Student: The target is pyrimidine dimer DNA glycosylase: MRLWHETLISDLPRQQLLGQHRECCALRGKGWNRPHATVQYVFDYSPYKLYQYHQLIMEEMKSRTYQPDERWEDPLYRGKACAPYRELEPVTPTKPIYPEHNATYLAECLENLADKGIKLSVRMKQSEKIVDNKRGYPI
The starting design is a 66-residue minibinder: DDRIIAILNEYLENNPDLSVAELRAMYDIADRIRRRRGGGRDPDLIFLLEQLEVALDEAERRARRQ

Predicted starting complex, target first:
């Protein structure tokens, strides 16, 4: 499992979006601070940052008319099988939420999706910065 | 058993519309493996079981909406 780069969330196929929601739920619950190579960095930050990421997933789900369980909107909630946090200090949002969600990480996510047969276009912001190398070499 | 865990993870990932009955069957398989391995300390089984619980809740919600 991995957290998709936050800029890809709006472009994820249904399968990856719903899968990410379940993965966020598991990480917020019993999965918190369990050894996991691809998400180990998540545990170096406040659980509030994972909640912020999960909000992006749930907002996208709602925009597509899915109905995630409203209890996950509470940053203290950890699922049915975990006691909720008694207190969790809000963290000022950053962009990206995780510093690890950089350009290299985006490329890794796109490669992983491509290996699954899922081709997402380069995001509009990156596309605007990609110089079109149609160099105008006429022959 | 590790192969079975990998199959369950792949099946869950690839099938977002599993029925309550299918999800319960998958949960029971994963939970039997967890119990054979001395309970709930295996992170991979913890993650799988938590995801299956969420998927069950989602499937039950879908069934009620019809």
């Amino acid at each position: 499992m991995r957290l998709w780069h936050e800029t890809l969330i709006s472009d994820l196929p249904r399968q990856q979006l719903l899968g990410q929601h379940r993965e966020c739920c598991a990480l917020r619950g019993k999965g918190w601070n369990r050894p996991h190579a691809t998400v180990q960095y998540v545990f170096d930050y406040s659980p509030y940052k994972l909640y912020q990421y999960h909000q992006l997933i749930m907002e996208e789900m709602k925009s597509r008319t899915y109905q995630p369980d409203e209890r996950w909107e509470d940053p203290l909630y950890r699922g049915k099988a975990c006691a909720p946090y008694r207190e969790l200090e809000p963290v000022t949002p950053t962009k990206p939420i995780y510093p690890e969600h950089n350009a290299t990480y985006l490329a890794e996510c796109l490669e992983n999706l491509a290996d699954k047969g899922i081709k997402l276009s380069v995001r509009m912001k990156q596309s605007e910065k990609i110089v079109d190398n149609k160099r105008g070499y006429p022959i | 058993d590790d192969r079975i865990i990998a199959i369950l993870n792949e099946y869950l990932e690839n099938n977002p519309d599993l029925s309550v009955a299918e999800l319960r069957a998958m949960y029971d398989i994963a939970d039997r493996i967890r119990r054979r391995r001395g309970g709930g300390r295996d992170p991979d089984l913890i993650f799988l079981l938590e995801q299956l619980e969420v998927a069950l809740d989602e499937a039950e919600r879908r069934a009620r909406r019809q």
Where do they meet?

Tutor: The binder's third helix lies across the target's helical stretch around Arg22 and Ala26, and its loops at Lys30 to His36 and around Asp69. All structures and outcomes here are computed, and none has been checked by experiment.

Student: What does asparagine 14 to leucine do in the binder's first helix?

Tutor: It ranks about the same, so the starting design remains the incumbent, our best so far. Asn14 only grazes the target's Gln15. Leu14 hydrogen-bonds to it through the backbone, which needs no particular side chain.

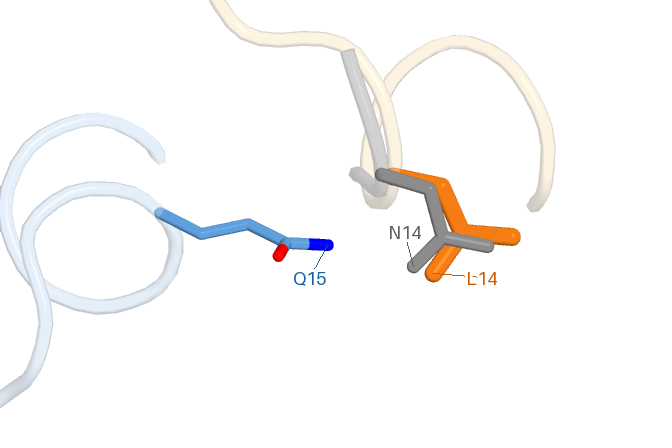
Asparagine 14 to leucine near target Gln15, with the old side chain gray, the new one orange and target residues blue. In every panel, a dashed line is a polar contact in that particular model; a bond that most other predictions lack is treated as absent in the text.

Student: And glutamine 51 to methionine, in the third helix?

Tutor: Predicted binding is stronger, making this the incumbent. Gln51 rests against the target's Arg22, whereas Met51 lies against Glu23. Binder Pro16 and Ala55 now engage Arg22, and Asp57 pairs with target Arg71. Flexible, nonpolar methionine may fit better along the carbon stems of charged side chains.

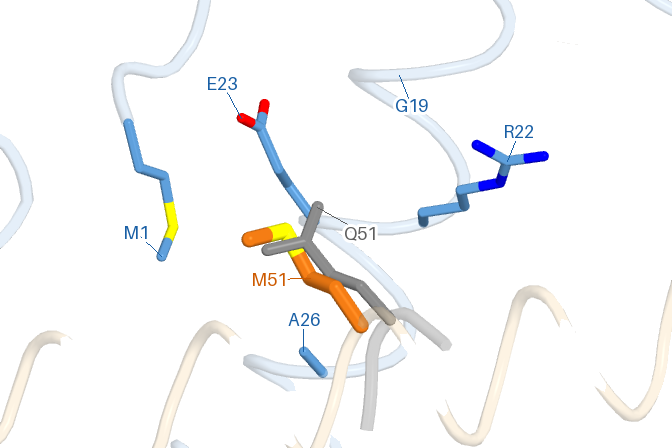
Glutamine 51 to methionine, with target Arg22, Glu23 and Ala26.

Student: What about proline 16 to tryptophan, in the loop after the first helix?

Tutor: The ranking holds level and the incumbent stays. Both residues touch the target's Arg14 and Leu18, but tryptophan lacks proline's backbone hydrogen bond to Arg22. The larger ring brings no net benefit.

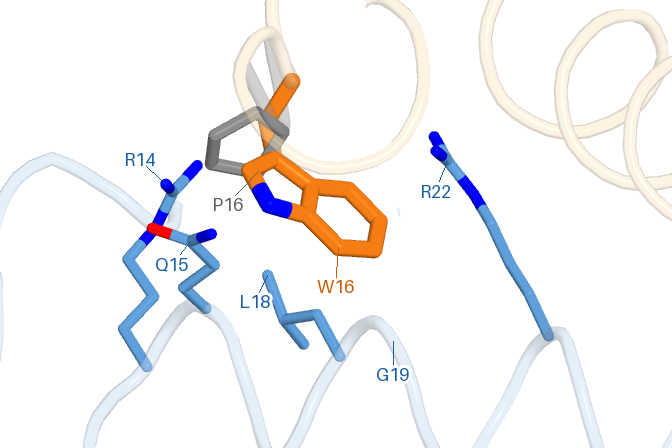
Proline 16 to tryptophan, with target Arg14, Leu18 and Arg22.

Student: Suppose we shorten a third-helix acid, glutamate 50 to aspartate?

Tutor: Predicted binding is essentially unchanged, so we keep glutamate. Aspartate forms salt bridges with the target's Lys30 and Arg34, but loses glutamate's hydrogen bond to the Gly31 backbone, and binder Pro16 releases Arg22. These changes may cancel.

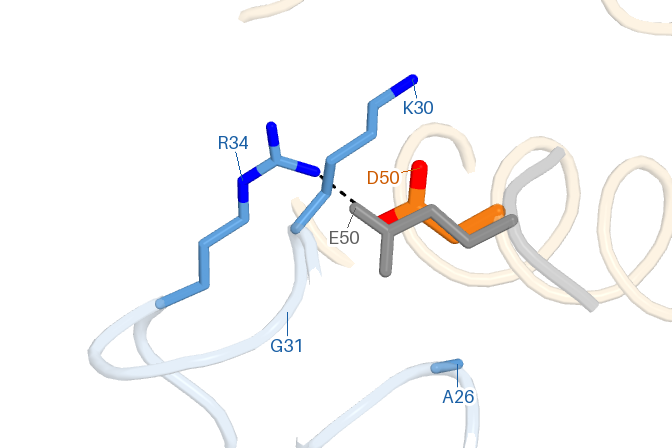
Glutamate 50 to aspartate, with target Lys30, Gly31 and Arg34.

Student: How does glutamate 13 to histidine fare, in the first helix?

Tutor: This mutant ranks higher and becomes the incumbent. Glu13 has a salt bridge to the target's Lys116 and a backbone hydrogen bond to Gln15. His13 instead hydrogen-bonds to target Glu23. Replacing an acid with a hydrogen-bond donor plausibly suits that negative neighbor.

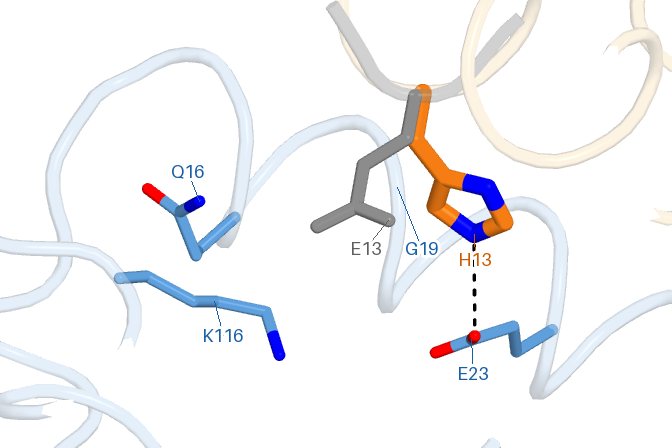
Glutamate 13 to histidine, with target Glu23 and Lys116.

Student: What about aspartate 57 to tyrosine with arginine 65 to serine, late in the third helix?

Tutor: There is no appreciable change in rank, and neither is kept. Asp57 pairs with the target's Arg71 and Lys80 but sits near the like-charged Asp69. Tyrosine rests on Asp69, perhaps removing repulsion along with attraction. Ser65 gives up only a faint contact with target Gln67.

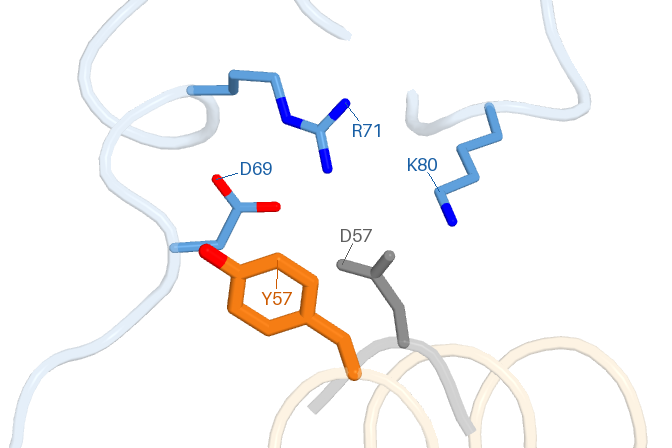
Aspartate 57 to tyrosine, with target Asp69, Arg71 and Lys80.

Student: And asparagine 15 to glutamine, in the loop, together with glutamate 50 to aspartate?

Tutor: That is expected to be a weaker binder, so both are dropped. Gln15 loses a slight contact with the target's Arg22. Asp50 gains a salt bridge to Arg34 but leaves Ala26. We cannot divide the blame between them.

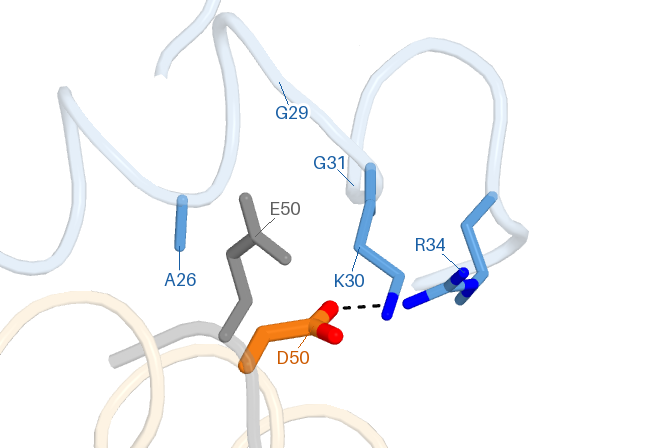
Glutamate 50 to aspartate, with target Ala26, Lys30 and Arg34.

Student: What happens with alanine 55 to arginine, in the third helix?

Tutor: Predicted binding is far weaker, and alanine stays. Ala55 sits against the target's Arg22, so a long, positive replacement probably brings crowding and repulsion. The mutant has no reliably predicted placement, so its contacts are unknown.

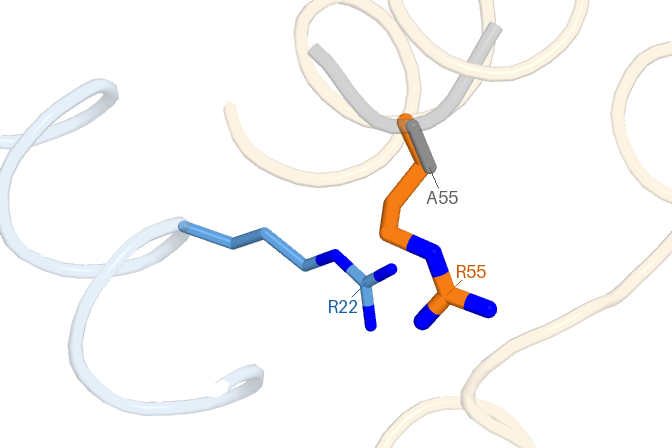
Alanine 55 to arginine, with target Arg22.

Student: How about asparagine 14 to alanine with phenylalanine 47 to isoleucine?

Tutor: The pair ranks higher, and both enter the incumbent. Position 14 still just brushes the target's Gln15. In the third helix, Phe47 touches target Met1, Leu27, Gly31, Arg34 and His36, while Ile47 retains only Met1. However, binder Pro43 now meets target Arg34, and Asp44 hydrogen-bonds to His36. The smaller side chain may let its neighbors settle closer, though neither substitution is isolated.

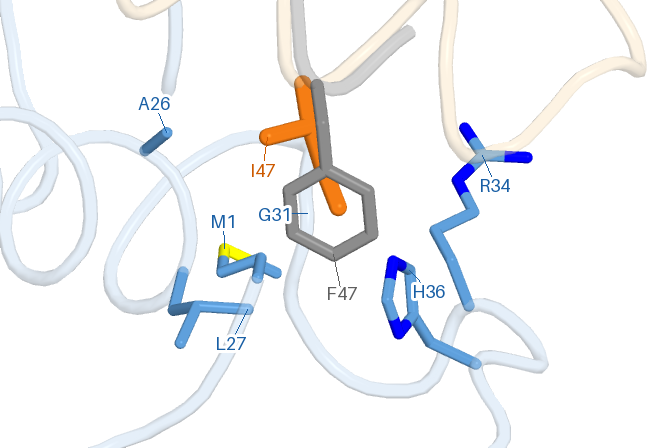
Phenylalanine 47 to isoleucine, with target Met1, Leu27, Arg34 and His36.

Student: What does glutamate 50 to aspartate do alone on this incumbent?

Tutor: Here it ranks lower and is discarded. Both acids touch the target's Ala26 and Lys30, and aspartate adds a hydrogen bond to the Lys30 backbone, so the contacts don't explain the drop. Its earlier neutral result suggests that context matters.

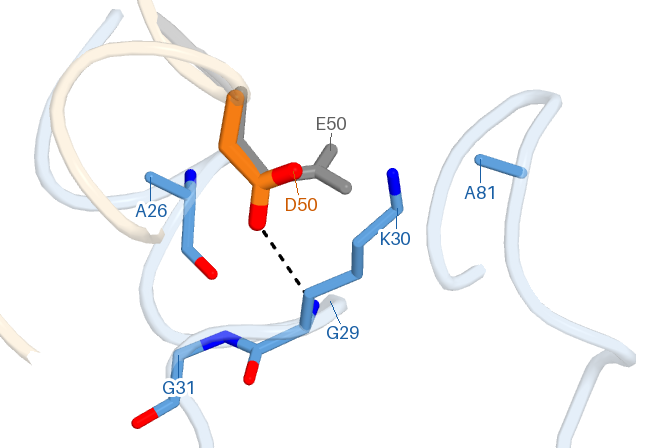
Glutamate 50 to aspartate, with target Ala26 and Lys30.

Student: And aspartate 57 to glycine?

Tutor: Predicted binding stays much the same, as does the incumbent. Glycine loses both the salt bridge to target Lys80 and the unfavorable approach to Asp69. As with tyrosine, attraction and repulsion may roughly balance.

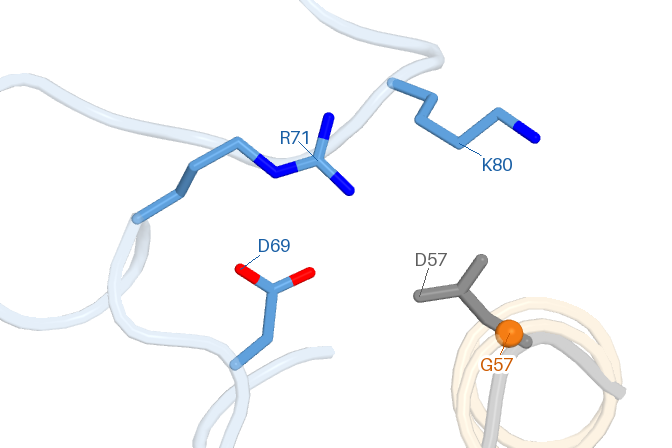
Aspartate 57 to glycine, with target Asp69, Arg71 and Lys80.

Student: Take isoleucine 46 to glutamate with glutamate 58 to aspartate, both in the third helix.

Tutor: The mutant ranks far lower and is set aside. Ile46 lies against the target's Lys30 and Arg34, but glutamate hardly reaches Lys30 despite its opposite charge. The shorter Asp58 loses the salt bridge to target Arg22. Lost nonpolar contact, lost reach or both could be responsible.

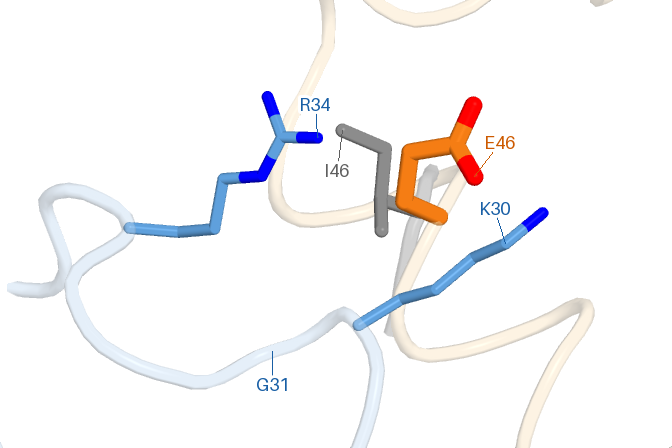
Isoleucine 46 to glutamate, with target Lys30, Gly31 and Arg34.

Student: What about glutamate 50 to tryptophan?

Tutor: We expect a much weaker binder, so it is not adopted. The ring leaves the target's Ala26 and spreads over Lys30, Gly31 and Arg34. Binder Pro43 and Asp44 lose their hold on that target loop, suggesting that the bulk displaces the start of the helix.

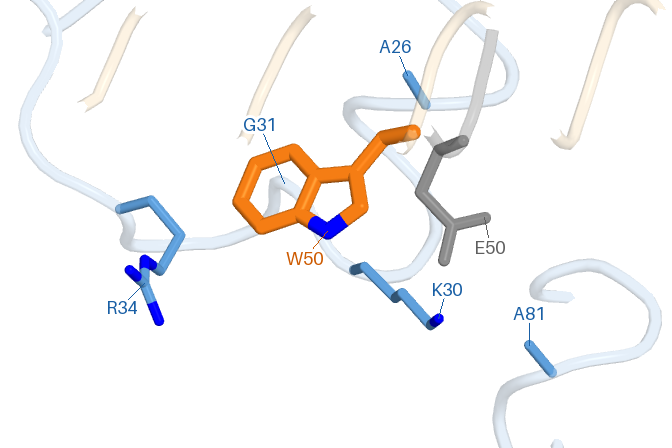
Glutamate 50 to tryptophan, with target Ala26, Lys30, Gly31 and Arg34.

Student: And glycine 40 to aspartate, in the loop before the third helix, with glutamate 50 to glycine?

Tutor: Predicted binding is stronger, and both join the incumbent. Gly40 has no lasting contact, whereas Asp40 makes a salt bridge to the target's Lys30 and a backbone hydrogen bond to Arg34. Gly50 leaves Lys30 and only skims Ala26, while binder Ile47 now reaches Ala26 and Leu27. The new charge, the freed space or both may help.

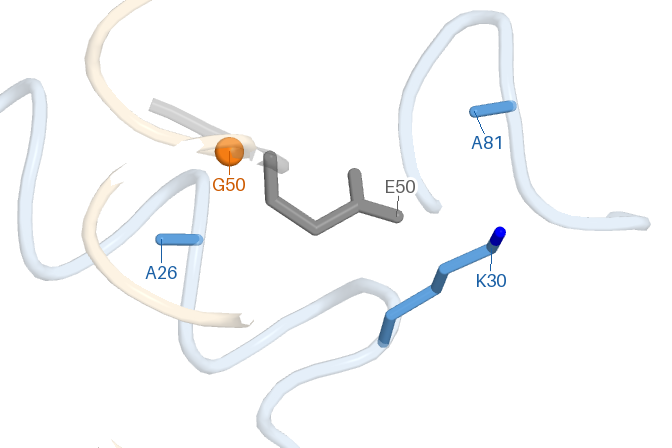
Glutamate 50 to glycine, with target Ala26, Lys30 and Ala81.

Student: How do alanine 55 to glycine and glutamate 58 to valine fare together?

Tutor: They rank much lower, and neither is retained. Gly55 scarcely touches the target's Arg22, and Val58 cannot form the salt bridge to it. Binder Pro16 also loses its bond to Arg22, and His13 its bond to Glu23. The grip around Arg22 seems to loosen, and glycine may also destabilize the helix.

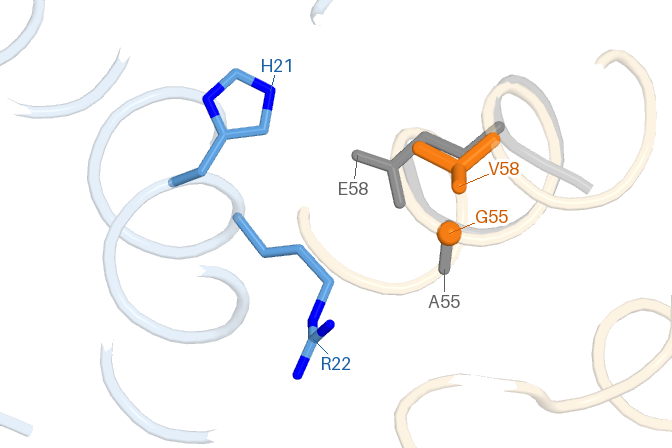
Alanine 55 to glycine and glutamate 58 to valine, with target His21 and Arg22.

Student: What about arginine 36 to glutamine, in the second helix?

Tutor: It ranks alongside the incumbent, which stays. Neither residue makes lasting contact with the target. Binder Asp40 loses its salt bridge to target Lys30, hinting that this bridge is dispensable.

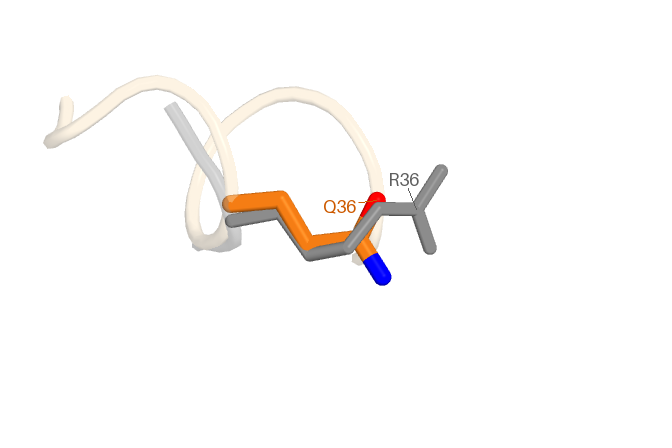
Arginine 36 to glutamine, with no target residue close enough to be drawn.

Student: And proline 16 to tryptophan with proline 43 to methionine?

Tutor: Predicted binding is weaker, so both prolines remain. Trp16 spreads across the target from Arg14 to Arg22 but loses the backbone hydrogen bond to Arg22. Met43, early in the third helix, trades target Pro35 for Gly31 and His36. Binder His13, Asp17 and Asp40 also lose polar contacts. Tryptophan alone was neutral earlier, which casts suspicion on methionine, although the background differs.

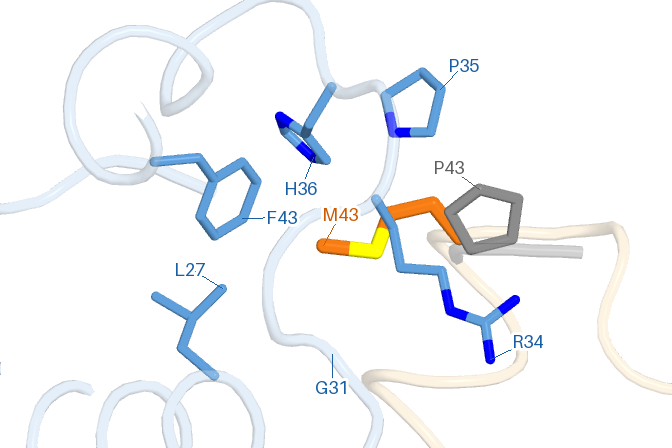
Proline 43 to methionine, with target Gly31, Arg34, Pro35 and His36.

Student: Which design is best overall?

Tutor: The incumbent carrying His13, Ala14, Asp40, Ile47, Gly50 and Met51. It ranks far above the start, with a confidently predicted interface.
Its sequence is: DDRIIAILNEYLHANPDLSVAELRAMYDIADRIRRRRGGDRDPDLIILLGMLEVALDEAERRARRQ

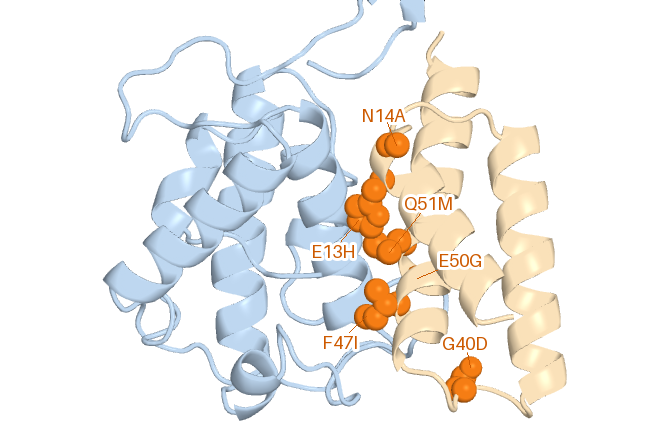
The final complex, with the target pale blue, the binder pale orange and side chains that differ from the start as orange spheres.

Student: What does this target want from a binder?

Tutor: The predictions favor a close fit around the target's Arg22 and Glu23. On the binder, that means nonpolar Met51 and Val54, a small alanine at 55, an acid long enough to reach Arg22 at 58, and histidine at 13 to bond with Glu23.

Around target Ala26 to His36, they favor compact nonpolar contact from Pro43, Ile46 and Ile47, flanked by the acids Asp40 and Asp44, with glycine at 50. Support for most of these comes from paired substitutions or contacts alone. Binder positions 14, 36 and 57 appear tolerant.

The predictions argue against bulk at 50, arginine at 55, and combinations that strip contacts from target Arg22 or the loop around Arg34. An added salt bridge or a larger side chain does not by itself mean stronger predicted binding.